Antibody Fv variants against a bacterial SCP2 domain-containing protein

The site on this bacterial SCP2 domain-containing protein posed a problem of mixed chemistry. Two helical stretches presented flexible methionines and a phenylalanine, while the adjoining loops offered charged side chains and backbone groups. An antibody had to cover the greasy surface without burying polar atoms unpartnered. All structures and binding changes described here were computed, and none was confirmed by measurement.

Target sequence: MSLKELFAGLQEKINSDPSKIAGIAATYQFCLSGEGGGDYNVVFADGTGQVNEGLADNANITIRMEAVDFLDLTTGKLDAMGAFMTGKLKVEGDMSLAMRLQGLLG

Starting design: VH: QVQLVQSGAEVKKPGSSVKVSCKASGYTGTRLLISWVRQAPGQGLEYLGIILIKKGTTNYNEKFKGRVTITADKSTSTAYMELSSLRSEDTAVYYCARDEVDPYYWSFGIEVWGQGTMVTVSS VL: DVVMTQSPLSLPVTLGQPASISCRSSQSFHHSNGNINLYWFQQRPGQSPRRLIYKGSNRDSGVPDRFSGSGSGTDFTLKISRVEAEDVGVYYCMQRRQTPQTFGQGTKLEIK

Predicted complex (target, then binder):
């Protein structure tokens, strides 16, 4: 599964369950390194989320991971808290937004 | 109180590998996070890697990626660090350390150190 | 990697006098959930390191109140209000906000 396919699926998941994004008004930046990596951002506003390729101008939170670890995170093979504790998942910016991400991905 | 007991000193030849054990006792929580740090004679402290014992999740200092392997036996609360392709520069005391973990605040840091394991690499 | 720079690297002190050790990071610390992921360790001769200060300013259990930690951003300080003979050793700062965790070079405290 490519990152492009994964983020397209994430877009559909976000739109299909608006209760999980209720009250989120923020831009999440994903900087995914290594083989098959890339940059993606998700803009949450007005009860919706929009997935875009590339770097956002003003992200509220930036998530940095290797792409292979991010795929494991989204499939449940990698626990988000464990990834954070071991440094596989790095967070820059508002940590309260990171805590919400676990519910959105999993 | 958590205590960390490491395996004994080892003398190795260049090109071989070493495996150091670290047994945690007195731990009652669900998240046992063990870091490995080394100290060459007369030098400072250098991080090697970390393991979350129950999940087996690891991460390594990029400097040592490819030479260091960290594993665990969760039934005995024991972590292992194996360093391969040993060189004389790998002569050091190897420490394990347990991170204090606060999952509510997503904070952690070394709380307790093992007694250290001297590894000497000489021909 | 975040570089932690300690000064001084050698600190001779007269018994009973204060001592101060500086630690500077190459990057400003982000205060995730309000915590400063900055730690101080003491390593007495021939021993493993011992935690003195956690999360910037909190003394560990059994650490005398003559030890204190302070600072924020890029600049952190460990102070000893009155140096005692048992304080001889090497002191390290460490950051744990980013992987890999990194240590300062160490400050060797000696009684002159």
């Amino acid at each position: 599964m490519s990152l492009k396919e994964l983020f397209a699926g994430l877009q559909e998941k976000i739109n299909s369950d608006p209760s999980k994004i209720a009250g989120i008004a923020a831009t999440y930046q994903f900087c995914l390194s290594g083989e098959g990596g890339g940059d993606y951002n998700v803009v949450f506003a007005d009860g919706t989320g929009q997935v875009n390729e590339g770097l956002a101008d003003n992200a509220n939170i930036t998530i940095r991971m290797e792409a292979v670890d991010f795929l494991d995170l989204t499939t449940g093979k990698l626990d988000a808290m464990g990834a954070f504790m071991t440094g596989k998942l790095k967070v820059e910016g508002d940590m309260s937004l990171a805590m919400r991400l676990q519910g959105l991905l999993g | 109180q958590v205590q960390l007991v490491q395996s004994g000193a080892e003398v190795k030849k260049p090109g071989s590998s070493v495996k150091v054990s670290c047994k945690a006792s007195g731990y009652t929580g669900t998240r046992l996070l063990i870091s490995w740090v080394r100290q060459a004679p007369g030098q400072g402290l250098e991080y090697l890697g970390i393991i979350l014992i129950k999940k087996g999740t690891t991460n390594y200092n990029e400097k040592f990626k490819g030479r260091v392997t960290i594993t665990a036996d969760k039934s005995t609360s024991t972590a292992y660090m194996e360093l391969s392709s040993l060189r004389s520069e790998d002569t050091a005391v190897y420490y394990c350390a347990r991170d204090e973990v606060d999952p509510y605040y997503w904070s952690f840091g070394i709380e307790v150190w093992g007694q250290g394991t001297m590894v000497t690499v000489s021909s | 990697d975040v570089v932690m720079t300690q000064s001084p690297l050698s600190l001779p002190v007269t018994l009973g006098q204060p001592a101060s050790i500086s630690c500077r990071s190459s990057q400003s610390f982000h205060h995730s959930n309000g915590n400063i992921n900055l730690y101080w360790f003491q390593q007495r001769p021939g021993q493993s390191p011992r935690r003195l200060i956690y999360k910037g300013s909190n003394r560990d259990s059994g650490v005398p109140d003559r030890f204190s930690g302070s600072g924020s951003g890029t600049d952190f300080t460990l102070k000893i209000s009155r140096v005692e003979a048992e304080d001889v050793g090497v002191y390290y700062c460490m950051q744990r906000r980013q992987t890999p965790q990194t240590f300062g070079q160490g400050t060797k405290l000696e009684i002159k």

Numbering runs sequentially along each chain, not by an antibody scheme. Binder residues are marked HC (heavy chain) or LC (light chain), and unmarked residues belong to the target. Each round was built on the incumbent, the best design up to that point.

Round 1. HC T57V/V101I changed a CDR-H2 threonine that lay against target Thr86 and Lys88, and a CDR-H3 valine that rested on Met85. The pair was predicted to make the antibody bind worse, and the starting design stayed. The variant could not be placed reliably on the target, so neither the lost hydroxyl nor the added bulk could be singled out.

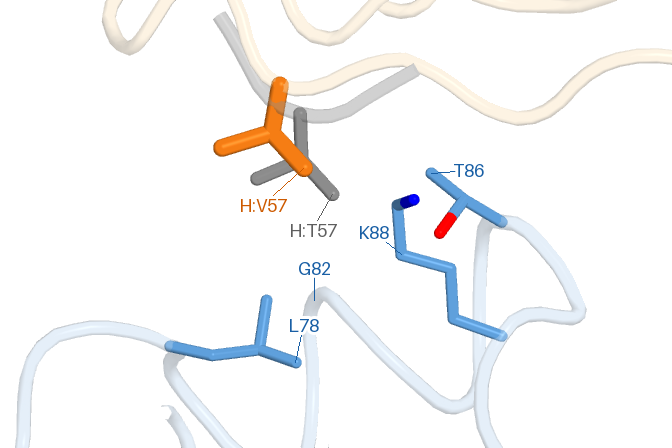
HC T57V overlaid on the earlier pose near target Thr86 and Lys88, with the old side chain gray, the new one orange and target residues blue. Dashes in these pictures mark polar contacts in a single prediction; the description keeps to bonds found in a majority of the models.

Round 2. HC T57S/P103A trimmed the same threonine and replaced a CDR-H3 proline that grazed Met81. After these swaps, the modelled hold was looser than the incumbent's, and both were dropped. No dependable structure emerged. Losing proline may have made the loop more flexible, but its effect was not isolated.

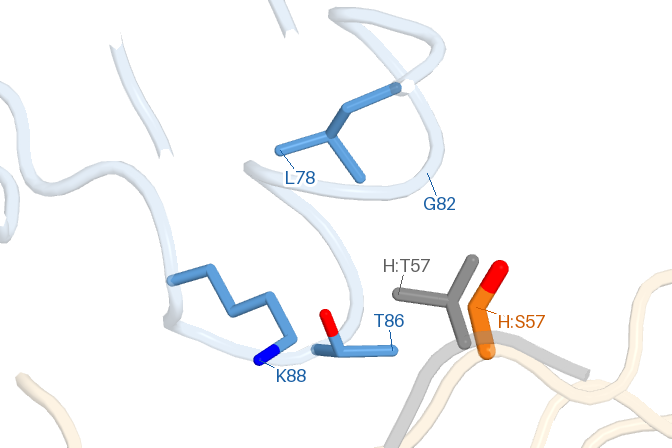
HC T57S overlaid on the earlier pose, beside target Leu78, Gly82, Thr86 and Lys88.

Round 3. LC T99A shortened a CDR-L3 residue whose backbone hydrogen-bonded to Lys90. Against the incumbent, the variant ranked higher for predicted binding and took its place. Alanine kept the backbone bond, which needed no threonine side chain. That contact did not explain the gain, though a smaller residue may have let the loop settle more comfortably.

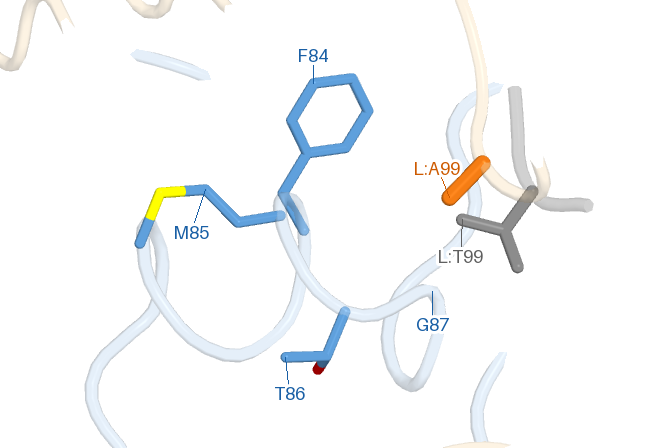
LC T99A near target Phe84, Met85, Thr86 and Gly87, with the old binder overlaid on the new pose.

Round 4. LC R97L replaced a CDR-L3 arginine that, in the new incumbent, only skimmed Phe84, Val91 and Gly93. The computed result was essentially no change, and the swap was not kept. Leucine merely brushed Phe84, suggesting that neither side chain contributed much in this setting.

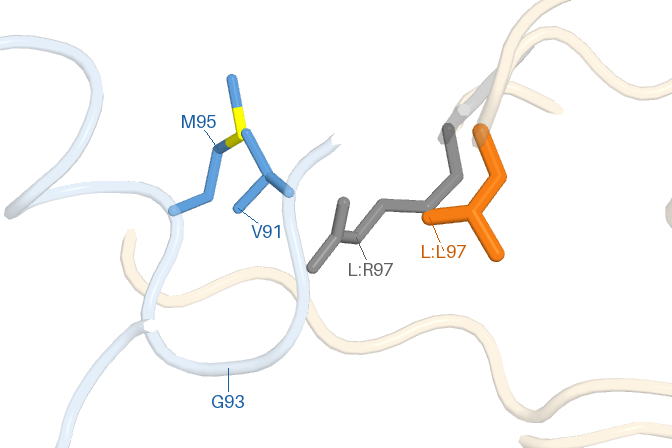
LC R97L beside target Val91, Gly93 and Met95.

Round 5. HC K55R/P103L/Y105N altered a CDR-H2 lysine just within reach of Asp79, the proline now resting on Met81, and a CDR-H3 tyrosine that grazed Met99. Carrying all three, the binder was expected to attach less firmly, and the incumbent stood. The arginine formed a salt bridge with Asp79 and the leucine still met Met81, but the asparagine found no lasting contact. An exposed ion pair may have been too little to repay changes in the shape of CDR-H3.

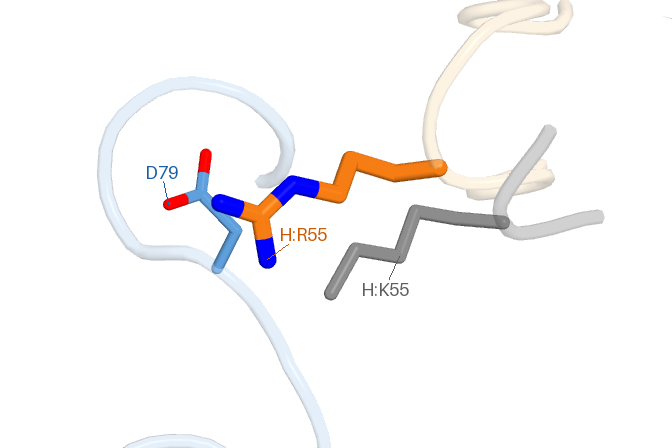
HC K55R beside target Asp79.

Round 6. HC W106V cut down the CDR-H3 tryptophan that spanned Ala80, Met81, Phe84, Met95, Ala98 and Met99. The swap worsened predicted binding and was discarded. No reliable placement was found for the variant. Valine was probably too small to bridge the two helical stretches as the broad indole ring had.

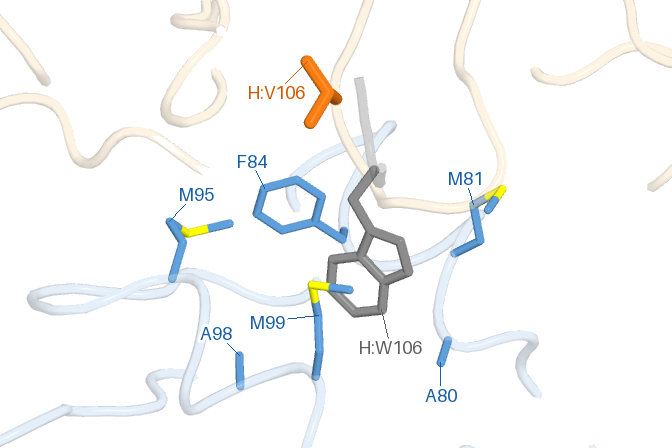
HC W106V among target Ala80, Met81, Phe84, Met95, Ala98 and Met99.

Round 7. HC N59H came with LC S32L/R97L. The CDR-H2 asparagine lay against Thr86 and hydrogen-bonded to its backbone, the CDR-L1 serine brushed Ser96, and the arginine skimmed Phe84, Val91 and Gly93. The resulting binder was predicted to hold on more loosely and was set aside. Histidine stayed against Thr86 without the hydrogen bond, LC Leu32 met Asp94, LC Leu97 grazed Phe84, and LC His30 gained contact with Gly93. Since LC R97L alone had been neutral, the lost bond or a greasy leucine beside aspartate seemed the likelier cost.

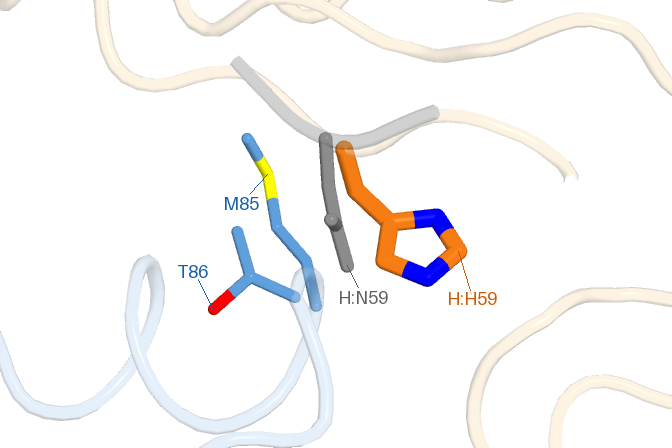
HC N59H near target Met85 and Thr86, with the old binder overlaid on the new pose.

Round 8. LC Q98W replaced a CDR-L3 glutamine that lay along Lys90 and hydrogen-bonded to the backbone of Val91. The variant ranked far below the incumbent for computed binding and was dropped. It yielded no trustworthy structure. Tryptophan plausibly crowded the target's strand while failing to reproduce the amide's hydrogen bond.

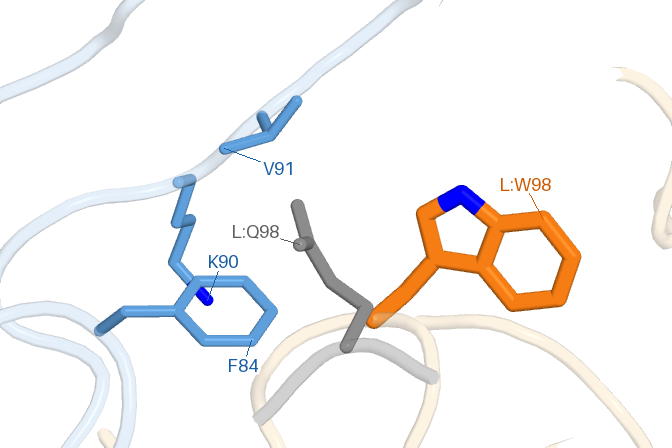
LC Q98W overlaid on the earlier pose, beside target Phe84, Lys90 and Val91.

Round 9. HC W106L/F108Y was combined with LC H30L. The tryptophan bridged both helical stretches, the CDR-H3 phenylalanine sat on Phe84 and Met85, and the CDR-L1 histidine had no consistent contact. The prediction was a large regression, leaving the incumbent in place. The new contacts could not be established. Loss of the indole was a reasonable suspect given round 6, but the three swaps were not separated.

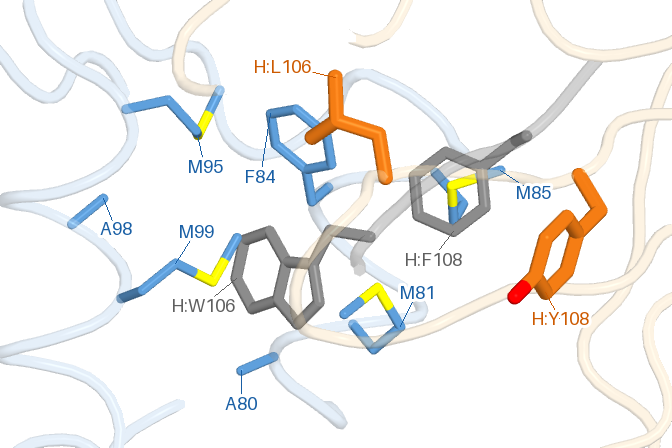
HC W106L/F108Y among target residues including Met81, Phe84, Met85 and Met99.

Round 10. LC R96S/R97V removed two CDR-L3 arginines, the first hydrogen-bonded to the backbone of Met85 and the second lightly touching Phe84, Val91 and Gly93. With this pair, the binder was expected to attach far more firmly, and it became the incumbent. Serine only grazed Phe84, while valine settled against Met95. Elsewhere, HC Val101 gained Met81, HC Tyr104 gained Met99 and LC His30 gained Gly93, although HC Leu52 left Met85 and LC Ala99 lost its bond to Lys90. Shedding two long, charged side chains may have let the antibody reseat on the nonpolar surface, with the credit belonging to the pair.

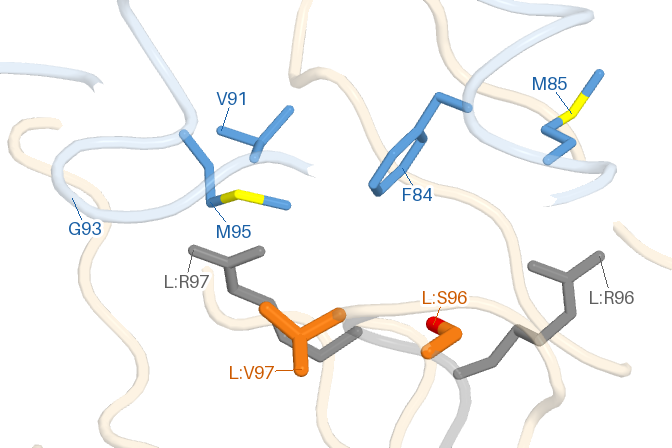
LC R96S/R97V beside target Phe84, Met85, Val91, Gly93 and Met95.

Round 11. HC W106L and LC V97L changed the tryptophan covering Ala80, Met81, Phe84, Ala98 and Met99, and the valine on Met95. The modelled grip was far looser than the incumbent's, and neither swap was kept. HC Leu106 retained all those partners but Ala80, LC Leu97 still met Met95, and HC Tyr104 lost Met99. Such modest changes hardly explained so large a drop, though leucine may have reached the same residues as the flat ring while covering less of them.

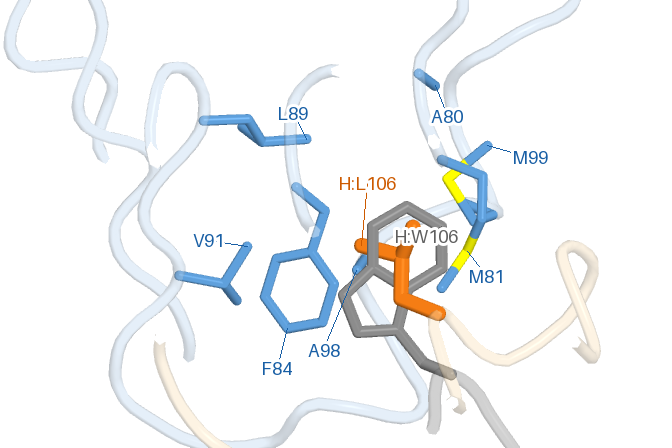
HC W106L among target residues including Ala80, Met81, Phe84, Ala98 and Met99.

Round 12. HC N59G/D102L removed the asparagine bonded to the Thr86 backbone and a CDR-H3 aspartate that brushed Met81. Compared with the incumbent, the variant ranked lower for predicted binding and was not pursued. Glycine scarcely reached Thr86 and leucine made no stable contact, although LC Ala99 regained its bond to Lys90. As in round 7, losing the amide may have hurt, but it was not the only change.

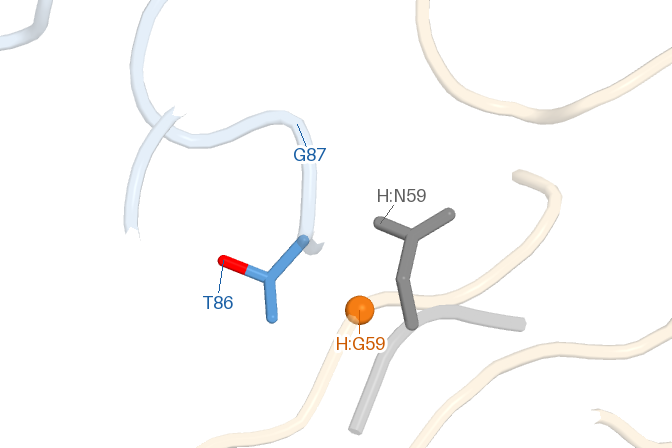
HC N59G beside target Thr86 and Gly87.

Round 13. HC L33I/Y104E/F108Y altered a CDR-H1 leucine on Met85, a CDR-H3 tyrosine on Met99, and the phenylalanine on Phe84 and Met85. The computed result was an improvement, and all three swaps were carried forward. Isoleucine kept Met85, glutamate only skimmed Met99, and HC Tyr108 added Met81. HC Leu52 now lay against Gly82, Met85 and Thr86, while hydrogen bonds from HC Asn59 to Thr86 and LC Ser32 to Ser96 disappeared. Broader packing on the helix apparently outweighed those losses, though no single swap could claim the gain.

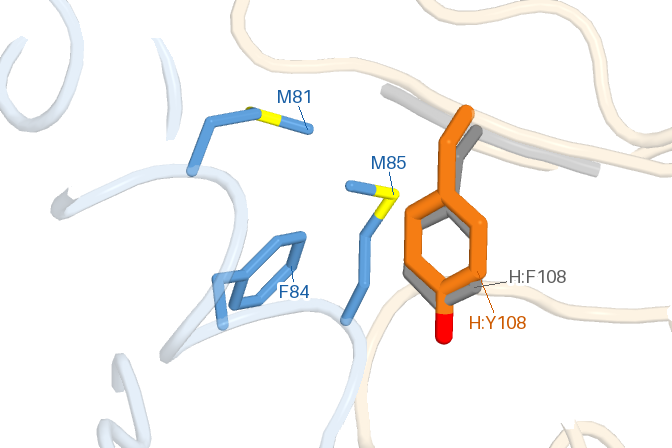
HC F108Y beside target Met81, Phe84 and Met85.

Round 14. HC W106F put a smaller aromatic in place of the tryptophan, which now contacted Ala80, Met81, Phe84, Val91 and Ala98. The swap made no appreciable difference to predicted binding, and tryptophan stayed. Phenylalanine gave up Val91, kept the others and reached Met95 and Met99. Alongside the valine and leucine variants, this suggested that an aromatic face mattered more than the indole itself.

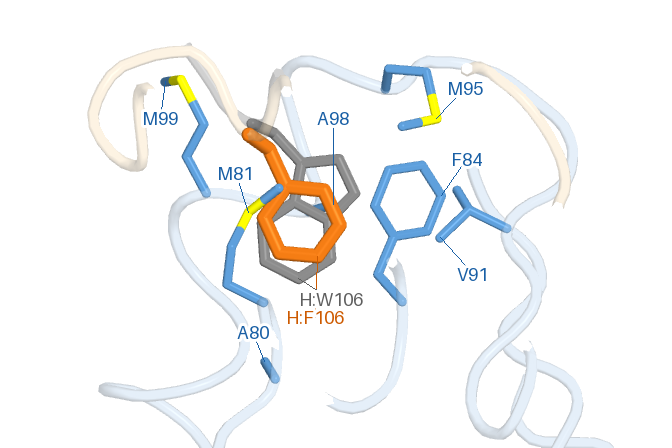
HC W106F among target residues including Met81, Phe84, Val91, Met95 and Met99.

Round 15. HC L52H/S107E replaced the CDR-H2 leucine on Gly82, Met85 and Thr86, and a CDR-H3 serine that grazed Met81. Afterwards the binder was predicted to hold less tightly, so the incumbent remained. Histidine had no persistent contact, glutamate only brushed Met81, and HC Thr57 came off Thr86. HC Lys55 gained a salt bridge to Asp79, and both hydrogen bonds lost in round 13 returned. These polar gains seemingly could not replace the nonpolar packing.

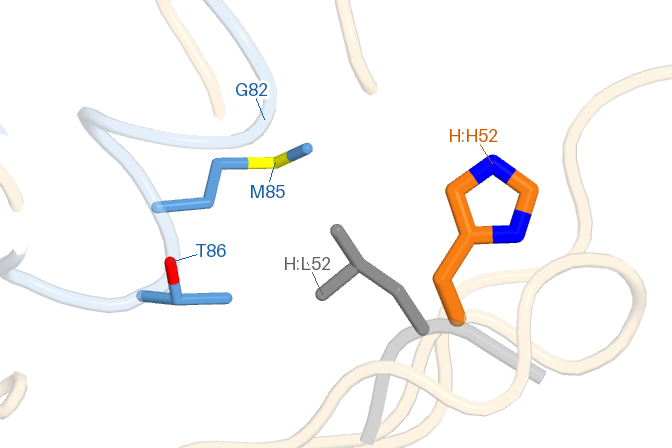
HC L52H beside target Gly82, Met85 and Thr86.

Round 16. HC T57L enlarged the threonine resting on Thr86. The variant ranked about level with the incumbent for computed binding and was not adopted. Leucine made only glancing contact with Leu78, Thr86 and Lys88, while Ser96 gained a hydrogen bond from LC Ser32 and contact with LC Asn33. The hydroxyl thus appeared dispensable here, a caution against blaming this position alone for rounds 1 and 2.

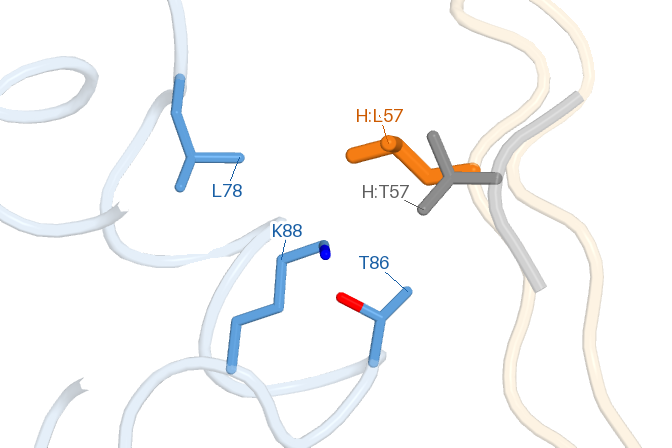
HC T57L beside target Leu78, Thr86 and Lys88.

Round 17. HC L52H/V101I changed the leucine on Gly82, Met85 and Thr86, together with the valine on Met81 and Met85. Carrying both, the binder was expected to attach less firmly, and the pair was dropped. Isoleucine kept both methionines, but histidine again found no steady partner. HC Thr57 lost Thr86, while HC Asn59 regained its bond to that residue's backbone. The resemblance to round 15 pointed toward histidine, although HC V101I had also appeared in a losing pair.

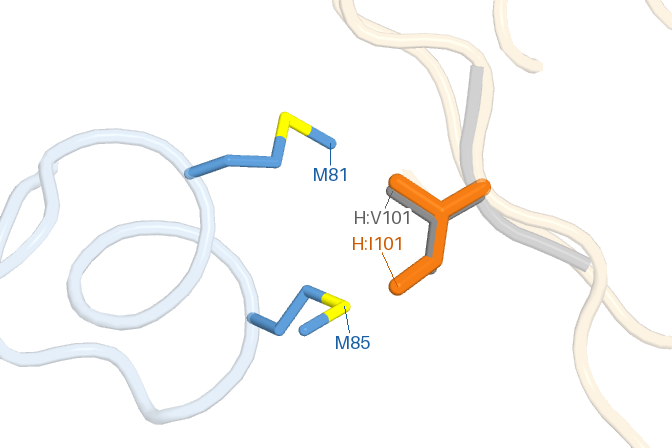
HC V101I beside target Met81 and Met85.

The best design overall came from round 13. It carried HC L33I/Y104E/F108Y and LC R96S/R97V/T99A, ranked far above the start for predicted binding, and had a confidently modelled interface.

Final design: VH: QVQLVQSGAEVKKPGSSVKVSCKASGYTGTRLIISWVRQAPGQGLEYLGIILIKKGTTNYNEKFKGRVTITADKSTSTAYMELSSLRSEDTAVYYCARDEVDPEYWSYGIEVWGQGTMVTVSS VL: DVVMTQSPLSLPVTLGQPASISCRSSQSFHHSNGNINLYWFQQRPGQSPRRLIYKGSNRDSGVPDRFSGSGSGTDFTLKISRVEAEDVGVYYCMQSVQAPQTFGQGTKLEIK

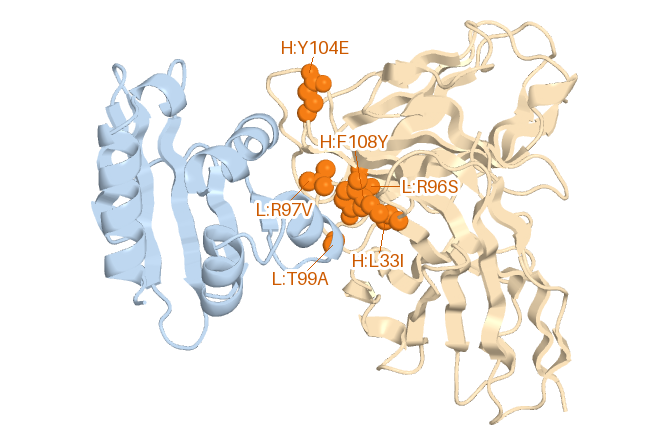
The whole final complex, with the target pale blue, the binder pale orange and side chains that differ from the start as orange spheres.

Taken together, the predictions favored an aromatic core over target Met81, Phe84 and Met85, with tryptophan or phenylalanine at HC 106 and, in the best combination, tyrosine at HC 108. Around it they favored aliphatic side chains: HC Ile33, HC Leu52 and HC Val101 converged on Met85, and LC Val97 covered Met95. Small residues suited LC 99 and, alongside that valine, LC 96, while HC 57 tolerated leucine.

Polar groups fitted at the rim, where HC Arg31 paired with Asp79, LC Ser32 hydrogen-bonded to Asp94, and LC His30 and LC His31 lined the stretch from Gly93 to Ser96. The predictions argued against valine at HC 106 and tryptophan in place of LC Gln98. On the less certain evidence of combined swaps, they also disfavored leucine at HC 106, histidine at HC 52, replacing HC Pro103, keeping both arginines at LC 96 and LC 97, and trading nonpolar packing for a peripheral salt bridge.